# Reading an interface through its mutants: a minibinder for a Cyclobacteriaceae protein

The surface this binder covers is built mostly from helices and the short loops beside them, with acidic and basic side chains scattered among hydrophobic ones. It belongs to a carboxymuconolactone decarboxylase family protein from Cyclobacteriaceae, and the sequence here may be just one domain of that protein. The binder is a helical minibinder of 86 residues. Every structure and every effect on binding described below is computed, not measured.

Target sequence: MMKTRITFQEINPILYESLAKMDQYAKSVLDPRLCELIKFRVSQINSCAYCLDMHHKEAISLGEEELRLHTLPAWRECSHYSNSERAALEFAEAITEPSKYGLSDDTYLELAKYFDKEMIMALTVVVLHINSWNRINHVSRPLPGKYKVGQFNNK

Starting design: QDVPERFQQAKNPLERVAYRVLFNLEDSPSDNPKYFKELFKNALKGLKRKKASKKDIKRFRKLVKKALKASSSAEARRLVRKALRQ

Modelled complex:
Amino acid sequence: MMKTRITFQEINPILYESLAKMDQYAKSVLDPRLCELIKFRVSQINSCAYCLDMHHKEAISLGEEELRLHTLPAWRECSHYSNSERAALEFAEAITEPSKYGLSDDTYLELAKYFDKEMIMALTVVVLHINSWNRINHVSRPLPGKYKVGQFNNK
Amino acid sequence: QDVPERFQQAKNPLERVAYRVLFNLEDSPSDNPKYFKELFKNALKGLKRKKASKKDIKRFRKLVKKALKASSSAEARRLVRKALRQ
């Protein structure tokens, strides 16, 4: 049976507060629904169960559809993601695993059709933020299943 | 040309933020009230970070109040377009 290694209370608040500032900035530039879609996809790639619990619930609370989250690992095979979402997903996957193929000029140029430079850096911040939490959670092993929408808001 | 052309036409931080909100509403339409609350309130925070004038912040805050009462994405988009016409 899986056990938590390091509780939330045992993590120094500076870590949490620093990551929260990144997220707050990104949300001030980007659509919060897009942010949650990206966070969910990256959490699938990094196999973070806690983040999948959290970001599923956060996405649904903003009007996301269950089918879109279910089919997200196969987004290239689906027509129910917009061109801007597809560009952002390609980008997020590339910088989540940069040693695999890097970030091609084609991927960047496609992204630039839909997002200006400030938005592109905000997307980068979203991806860095969720990748950081995915990795922290692999170390600390918080258990999924009981996340409540908004439990970390404002703090 | 592509969708960001409107962003390039923005004359000030208010217009830039408003165009981004409009793009988000057009690209991923939703009638969800929590979504409107997060989208518009976060956009207001972004406008403040860009150090927009007190006059422009007041104008955007009035837009936010109206948009939070909108019952549909179409109504929210109309309010943003009206604010952009000056």
């Amino acid at each position: 049976m899986m056990k938590t290694r390091i509780t939330f209370q045992e993590i120094n608040p500076i870590l949490y507060e620093s990551l929260a500032k990144m997220d707050q900035y990104a949300k001030s530039v980007l659509d919060p629904r897009l942010c949650e879609l990206i966070k969910f996809r990256v959490s699938q790639i990094n196999s973070c169960a806690y983040c999948l619990d959290m970001h599923h619930k956060e996405a649904i609370s903003l009007g996301e559809e269950e089918l879109r989250l279910h089919t997200l690992p196969a987004w290239r095979e689906c027509s129910h993601y917009s061109n801007s979402e597809r560009a952002a997903l390609e980008f997020a996957e590339a910088i989540t695993e940069p040693s695999k193929y890097g970030l091609s000029d084609d991927t960047y140029l496609e992204l630039a059709k839909y997002f200006d430079k400030e938005m592109i850096m905000a997307l980068t911040v979203v991806v860095l933020h969720i990748n950081s939490w995915n990795r922290i959670n692999h170390v600390s092993r918080p258990l999924p299943g009981k996340y409540k929408v908004g439990q970390f808001n404002n703090k | 040309q592509d969708v960001p052309e409107r962003f390039q036409q923005a004359k000030n931080p208010l217009e830039r933020v408003a165009y981004r909100v409009l793009f988000n509403l057009e690209d991923s339409p939703s009638d969800n009230p929590k979504y409107f609350k997060e989208l518009f309130k976060n956009a207001l925070k972004g406008l403040k970070r860009k150090k927009a004038s007190k006059k422009d912040i007041k104008r955007f805050r009035k837009l936010v109040k109206k948009a939070l009462k909108a019952s549909s994405s179409a109504e929210a988009r109309r309010l943003v377009r009206k604010a952009l016409r000056q």

In the starting model, the binder's first helix lies against the target's Lys113, Tyr114, Asp116 and Met119. Its second helix reaches from the target's Glu118 to Asp31, Ser82 and Ser84, and the following loop meets the target's Arg33 and Ser61 to Gly63. The third helix crosses the target's Leu62, Pro32 and Ser28.

Each mutant is made from the best design so far, initially the starting design, and compared with it. Mutations are always in the binder and come in pairs, so an outcome belongs to the pair.

## 1. Positions 16 and 39

Changing arginine 16 to methionine and leucine 39 to phenylalanine is predicted to destabilize the complex severely. Arg16, in the second helix, only grazes the target's Glu118, while Leu39, in the third, rests on the target's Pro32. The mutant has no reliable bound arrangement to inspect. It may suffer from losing a positive charge near an acid, or from crowding the proline with a ring.

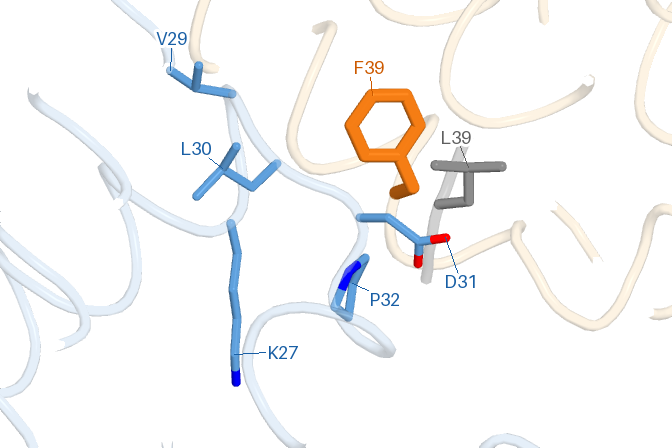
Leucine 39 to phenylalanine near the target's Asp31 and Pro32, with the old side chain in gray, the new one in orange and target residues in blue. The close-ups each come from a single predicted structure, whose polar contacts are dashed; a bond that most other predictions lack is treated as absent in the text.

## 2. Positions 35 and 38

Tyrosine 35 to tryptophan, with glutamate 38 to phenylalanine, is predicted to impair binding greatly. In the third helix, Tyr35 hydrogen-bonds to the target's Asp31 and lies against Pro32 and Arg33, while Glu38 touches the target's Leu62. The mutant cannot be placed with confidence, perhaps because the tyrosine hydroxyl is gone and bulkier rings must fit side by side.

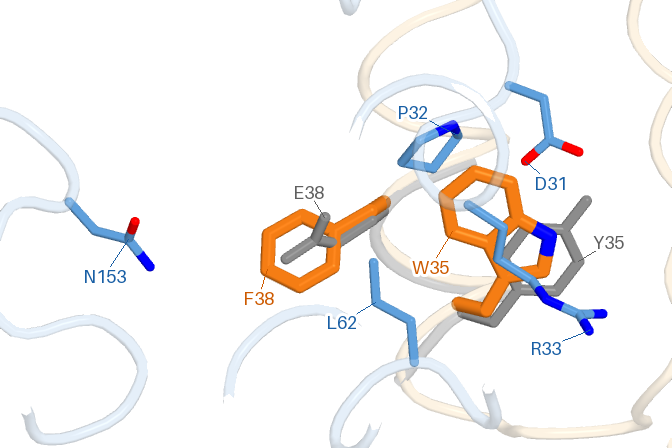
Tyrosine 35 to tryptophan and glutamate 38 to phenylalanine, overlaid on the earlier design's pose, with the target's Asp31, Pro32, Arg33 and Leu62.

## 3. Positions 28 and 50

This mutant takes serine 28 to alanine and lysine 50 to glutamine, and is predicted to impair binding. The binder's Ser28, in the loop, hydrogen-bonds to the target's Arg33, which alanine merely brushes. Glutamine cannot reproduce the salt bridge from Lys50 to the target's Glu118 and makes no lasting contact. The binder's Tyr35 gains packing on the target's Leu62, apparently too little to compensate.

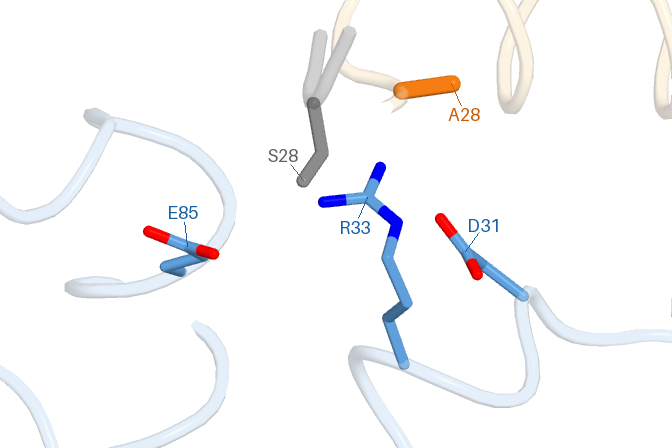
Serine 28 to alanine, beside the target's Asp31, Arg33 and Glu85.

## 4. Positions 20 and 35

Together, arginine 20 to histidine and tyrosine 35 to phenylalanine are predicted to destabilize the complex sharply. Arg20, in the second helix, forms salt bridges with the target's Asp116 and Glu118; histidine is shorter and mostly uncharged. Phenylalanine keeps the ring at position 35 but lacks the hydroxyl that bonds to the target's Asp31. Either loss could explain why no dependable binding mode emerges.

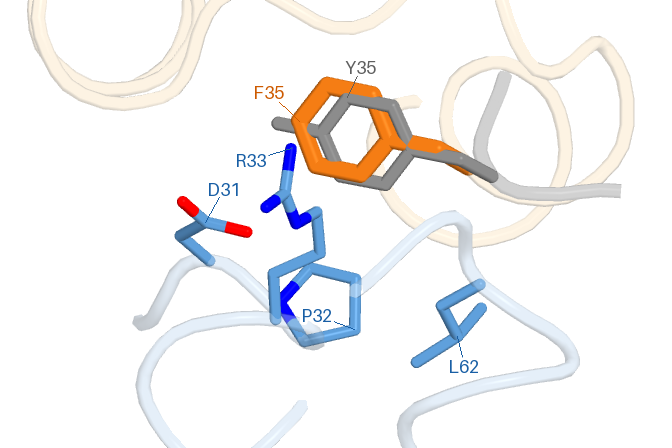
Tyrosine 35 to phenylalanine, among the target's Asp31, Pro32, Arg33 and Leu62.

## 5. Positions 34 and 39

With lysine 34 to leucine and leucine 39 to arginine, the complex is predicted to be strongly destabilized. Lys34, early in the third helix, lies along the target's Ser61 and Leu62, and Leu39 meets the target's Pro32. The mutant's placement is uncertain, but a charged arginine seems a poor partner for the proline's nonpolar ring.

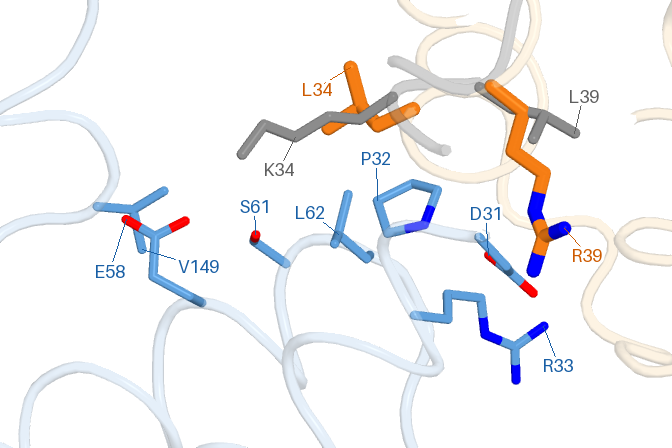
Lysine 34 to leucine and leucine 39 to arginine, superimposed on the earlier design's pose, near the target's Pro32, Ser61 and Leu62.

## 6. Positions 30 and 38

Serine 30 to aspartate plus glutamate 38 to isoleucine is predicted to impair binding severely. Ser30, in the loop, makes only glancing contact with the target's Arg33 and Leu62, and Glu38 leans on that same leucine. Aspartate near arginine and isoleucine near leucine both sound attractive, yet no convincing complex results. The old contacts do not explain why.

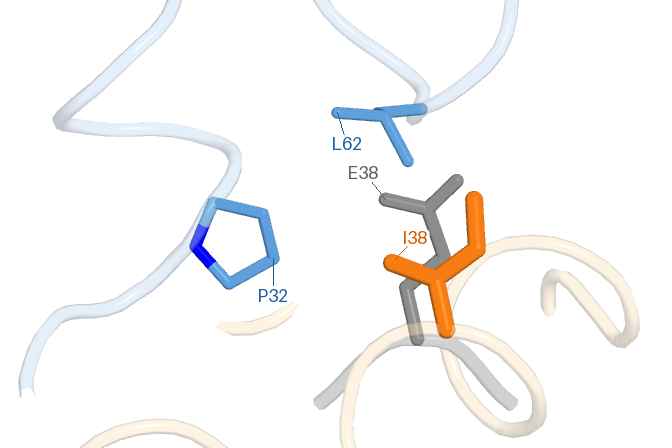
Glutamate 38 to isoleucine, next to the target's Pro32 and Leu62.

## 7. Positions 29 and 46

The pairing of proline 29 to isoleucine with glycine 46 to alanine is predicted to destabilize the complex greatly. The backbone of Pro29 hydrogen-bonds to the target's Arg33, while Gly46, in the third helix, hardly reaches the target's Ser28. The mutant finds no well-defined position on the target. Proline restricts backbone motion, so replacing it may loosen the loop that faces the arginine.

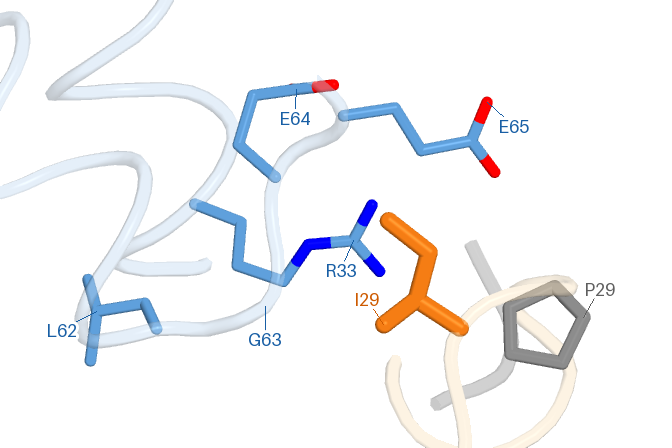
Proline 29 to isoleucine, with the target's Arg33, Leu62 and Gly63.

## 8. Positions 46 and 71

Changing glycine 46 to asparagine and serine 71 to lysine is predicted to improve binding. Asparagine rests against the target's Ser28, plausibly filling space that glycine leaves empty. Position 71, in a loop, has no sustained contact with the target before or after, so any contribution is probably indirect. Both mutations are carried forward.

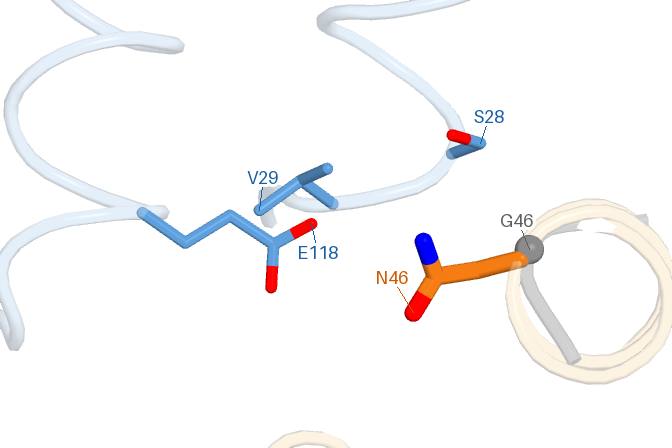
Glycine 46 to asparagine, facing the target's Ser28, Val29 and Glu118.

## 9. Positions 23 and 38

Phenylalanine 23 to methionine, alongside glutamate 38 to methionine, is predicted to impair binding. Met23, in the second helix, settles on the target's Tyr114, which phenylalanine only skims. Met38 keeps glutamate's contact with the target's Pro32 but loses Leu62. Elsewhere, the binder's Gln8 and Arg20 gain hydrogen bonds to the target's backbone, but Arg20 gives up its salt bridges to Asp116 and Glu118, seemingly a poor trade.

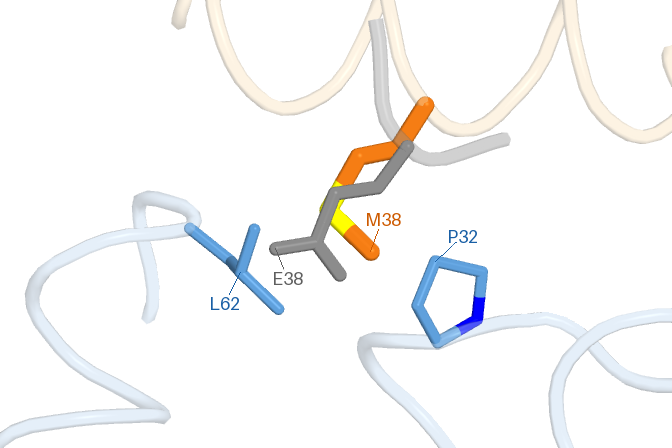
Glutamate 38 to methionine, by the target's Pro32 and Leu62.

## 10. Positions 24 and 38

Asparagine 24 to serine and glutamate 38 to glutamine are jointly predicted to stabilize the complex. Ser24, in the second helix, still touches the target's Asp31, and Gln38 still lies on the target's Pro32 and Leu62, so the contacts offer no clear explanation. Glutamine may help by keeping glutamate's shape without holding a charge against nonpolar groups. This mutant becomes the best design so far.

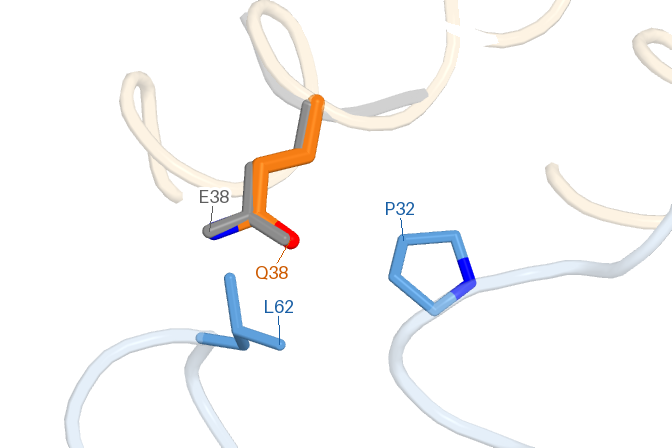
Glutamate 38 to glutamine, against the target's Pro32 and Leu62.

## 11. Positions 8 and 46

Taking glutamine 8 to methionine and asparagine 46 to tyrosine is predicted to improve binding. Gln8, in the first helix, has no persistent contact, whereas methionine lies across the target's Tyr114, Phe115 and Asp116, a partly aromatic patch suited to a flexible hydrophobic chain. Tyr46 keeps contact with the target's Ser28 and extends to Glu118, touching it and hydrogen-bonding to it.

The binder's Ser24 also gains a hydrogen bond to the target's Asp31. These additions appear to outweigh the lost contacts from the binder's Pro4 to Lys113 and from its Arg16 to Asp116. Both mutations are kept.

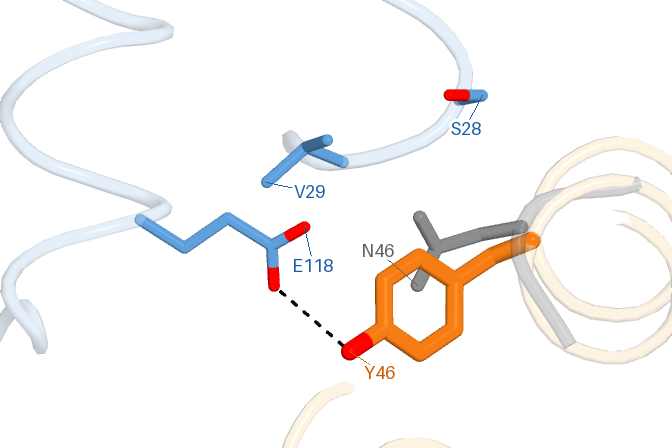
Asparagine 46 to tyrosine, with the target's Ser28, Val29 and Glu118.

## 12. Positions 32 and 58

Asparagine 32 to alanine, combined with lysine 58 to arginine, is predicted to destabilize the complex substantially. Asn32, in the loop, hydrogen-bonds to the backbone of the target's Ser61 and nestles against Leu62 and Gly63. Alanine loses the bond and most of the packing, while position 58, in the fourth helix, stays clear of the target. Farther away, the binder's Arg20 loses its salt bridges, though Arg16 picks up the target's Asp116.

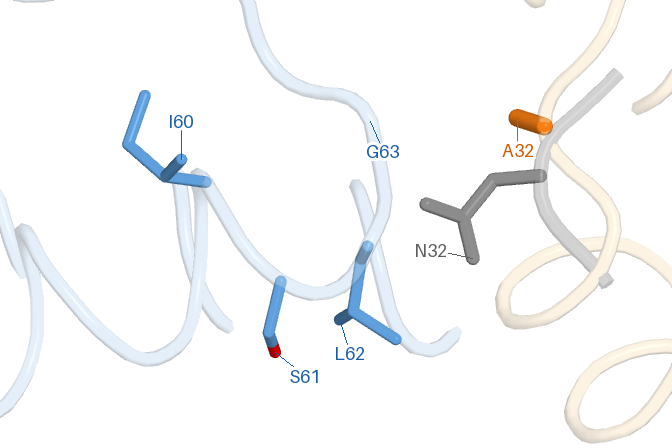
Asparagine 32 to alanine, beside the target's Ser61, Leu62 and Gly63.

## 13. Positions 49 and 85

Here arginine 49 to leucine and arginine 85 to lysine are predicted to impair binding. Arg49, in the third helix, lies on the target's Tyr25 and hydrogen-bonds to the target's Ser28. Leucine is shorter, has no side-chain donor and scarcely reaches either. That is the likelier cause, since position 85, in the fifth helix, makes no regular contact in either form.

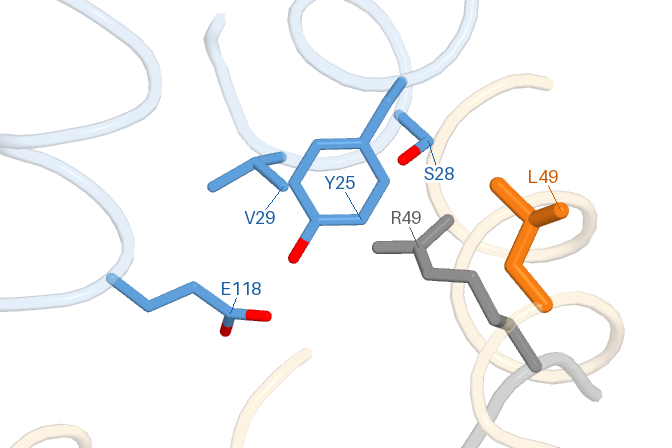
Arginine 49 to leucine, near the target's Tyr25 and Ser28.

## 14. Positions 32 and 34

A mutant carrying asparagine 32 to serine and lysine 34 to glutamate is predicted to destabilize the complex. Ser32 preserves the bond to the backbone of the target's Ser61 but lets go of Gly63. Glu34 retains the target's Leu62 but loses lysine's packing and hydrogen bond with Ser61. The binder's Ser30 gains a hydrogen bond, while its Ser24 and Asn42 lose theirs, suggesting that the disturbance spreads beyond the mutated sites.

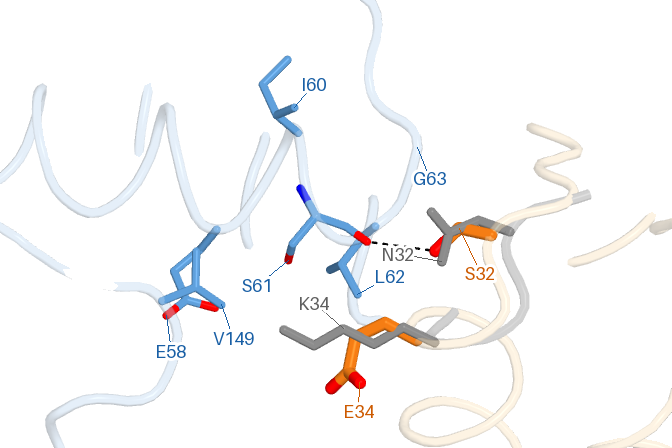
Asparagine 32 to serine and lysine 34 to glutamate, around the target's Glu58, Ser61, Leu62 and Gly63.

## 15. Positions 39 and 49

Leucine 39 to lysine, with arginine 49 to isoleucine, is predicted to impair binding drastically. In the best design so far, Leu39 only brushes the target's Asp31 and Pro32, but it may also support the binder's own fold. Isoleucine cannot supply the hydrogen bond that Arg49 makes to the target's Ser28. With no trustworthy model of the bound mutant, both explanations remain guesses.

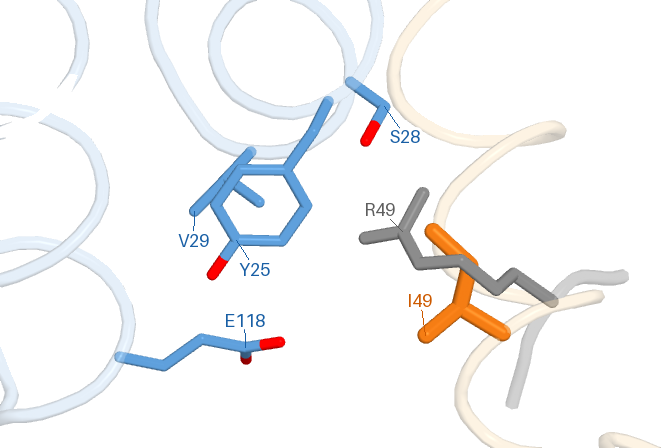
Arginine 49 to isoleucine, placed on the earlier design's pose, with the target's Tyr25 and Ser28.

## 16. Positions 34 and 46

Changing lysine 34 to tyrosine and tyrosine 46 to tryptophan is predicted to destabilize the complex by a wide margin. Tyr34 keeps the packing on the target's Ser61 and Leu62 but loses the hydrogen bond. Trp46 retains tyrosine's contacts and adds the target's Val29. However, the binder's Arg20 trades its salt bridges for a bond to the Val29 backbone, with Arg16 taking over Asp116. The larger ring may be displacing Arg20 from the acidic patch.

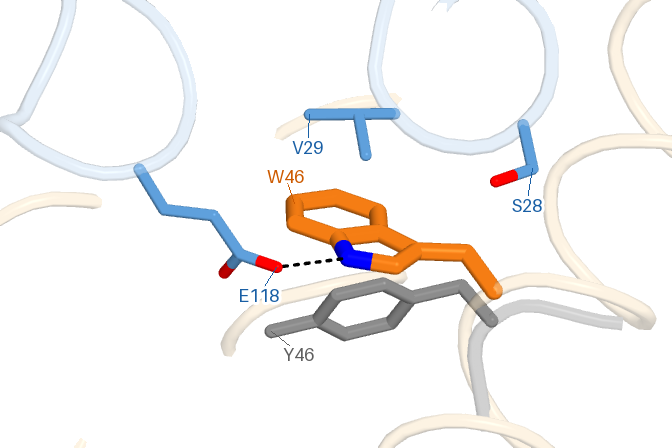
Tyrosine 46 to tryptophan, against the target's Ser28, Val29 and Glu118.

## 17. Positions 20 and 35

Arginine 20 to isoleucine and tyrosine 35 to isoleucine are predicted to impair binding heavily. Isoleucine can replace neither the salt bridges from Arg20 to the target's Asp116 and Glu118 nor the hydrogen bond from Tyr35 to the target's Asp31. It also lacks the broad ring that covers the target's Pro32, Arg33 and Leu62. No credible bound structure is found.

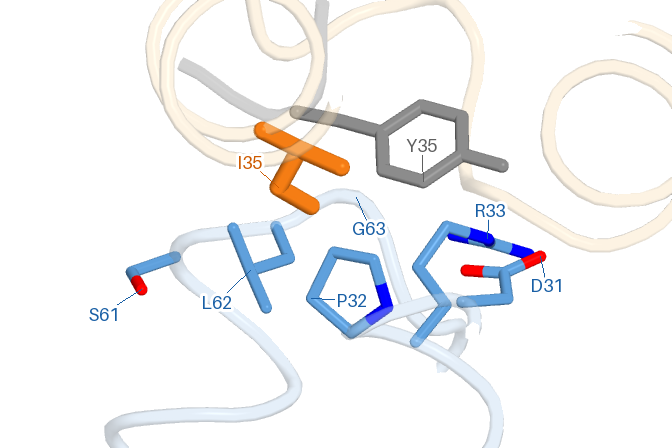
Tyrosine 35 to isoleucine, laid over the earlier design's pose, among the target's Asp31, Pro32, Arg33 and Leu62.

## 18. Positions 4 and 30

The combination of proline 4 to arginine and serine 30 to threonine is predicted to destabilize the complex. Locally, little changes: Arg4, in the first helix, still meets the target's Tyr114, and Thr30 still meets the target's Arg33. The cost may lie elsewhere, as the binder's Phe23 leaves Tyr114 and its Ser24 loses the hydrogen bond to the target's Asp31, although Arg16 regains a salt bridge to Asp116.

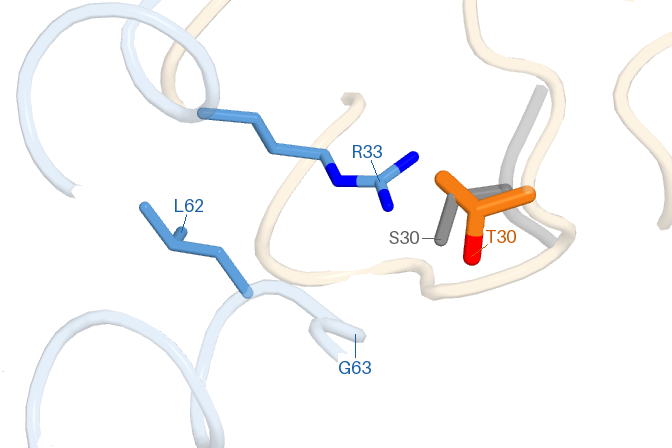
Serine 30 to threonine, near the target's Arg33, Leu62 and Gly63.

## What this target wants from a binder

The best design overall is mutant 11, which differs from the start at Met8, Ser24, Gln38, Tyr46 and Lys71. It is predicted to bind far better than the starting design, and its interface is modelled with confidence.

Final design: QDVPERFMQAKNPLERVAYRVLFSLEDSPSDNPKYFKQLFKNALKYLKRKKASKKDIKRFRKLVKKALKAKSSAEARRLVRKALRQ

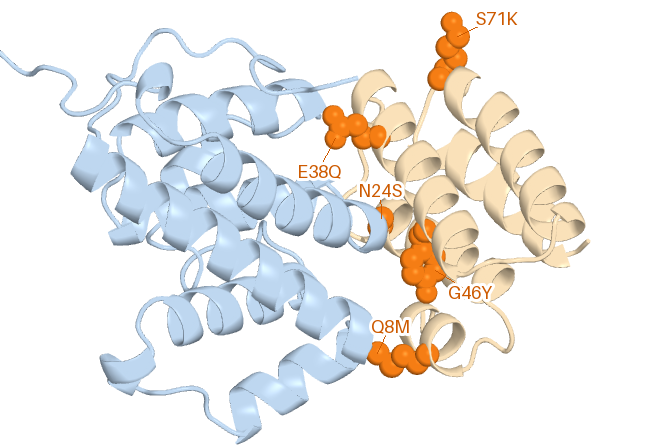
The whole final complex, with the target in pale blue, the binder in pale orange and side chains that differ from the start as orange spheres.

No mutation is tested alone, so these preferences are inferences. At the target's acidic Asp116 and Glu118, the predictions favor long, positive side chains, the binder's Arg20 and Lys50, joined by a tyrosine at position 46 that bridges Glu118 and the target's Ser28. The neighboring patch of Tyr114, Phe115 and Met119 suits hydrophobic packing from the binder's Pro4, Phe7, Met8 and Phe23.

Around the target's Asp31, Pro32 and Leu62, they favor a ring with a hydroxyl at binder position 35, a small polar serine at 24, neutral glutamine at 38 and leucine at 39. Hydrogen-bonding side chains hold the edges: the binder's Ser28 to the target's Arg33, its Asn32 and Lys34 to Ser61, its Asp27 to Ser82 and Ser84, and its Arg49 to the target's Ser28.

The predictions disfavor trading these polar contacts for hydrophobic ones, putting a charge or a ring at position 39, placing a hydrophobic residue at 38, and altering the loop from 28 to 32. Extra packing is also no guarantee: every mutant whose model shows Arg20 pulled from its acidic partners is predicted to bind worse, whatever it gains elsewhere.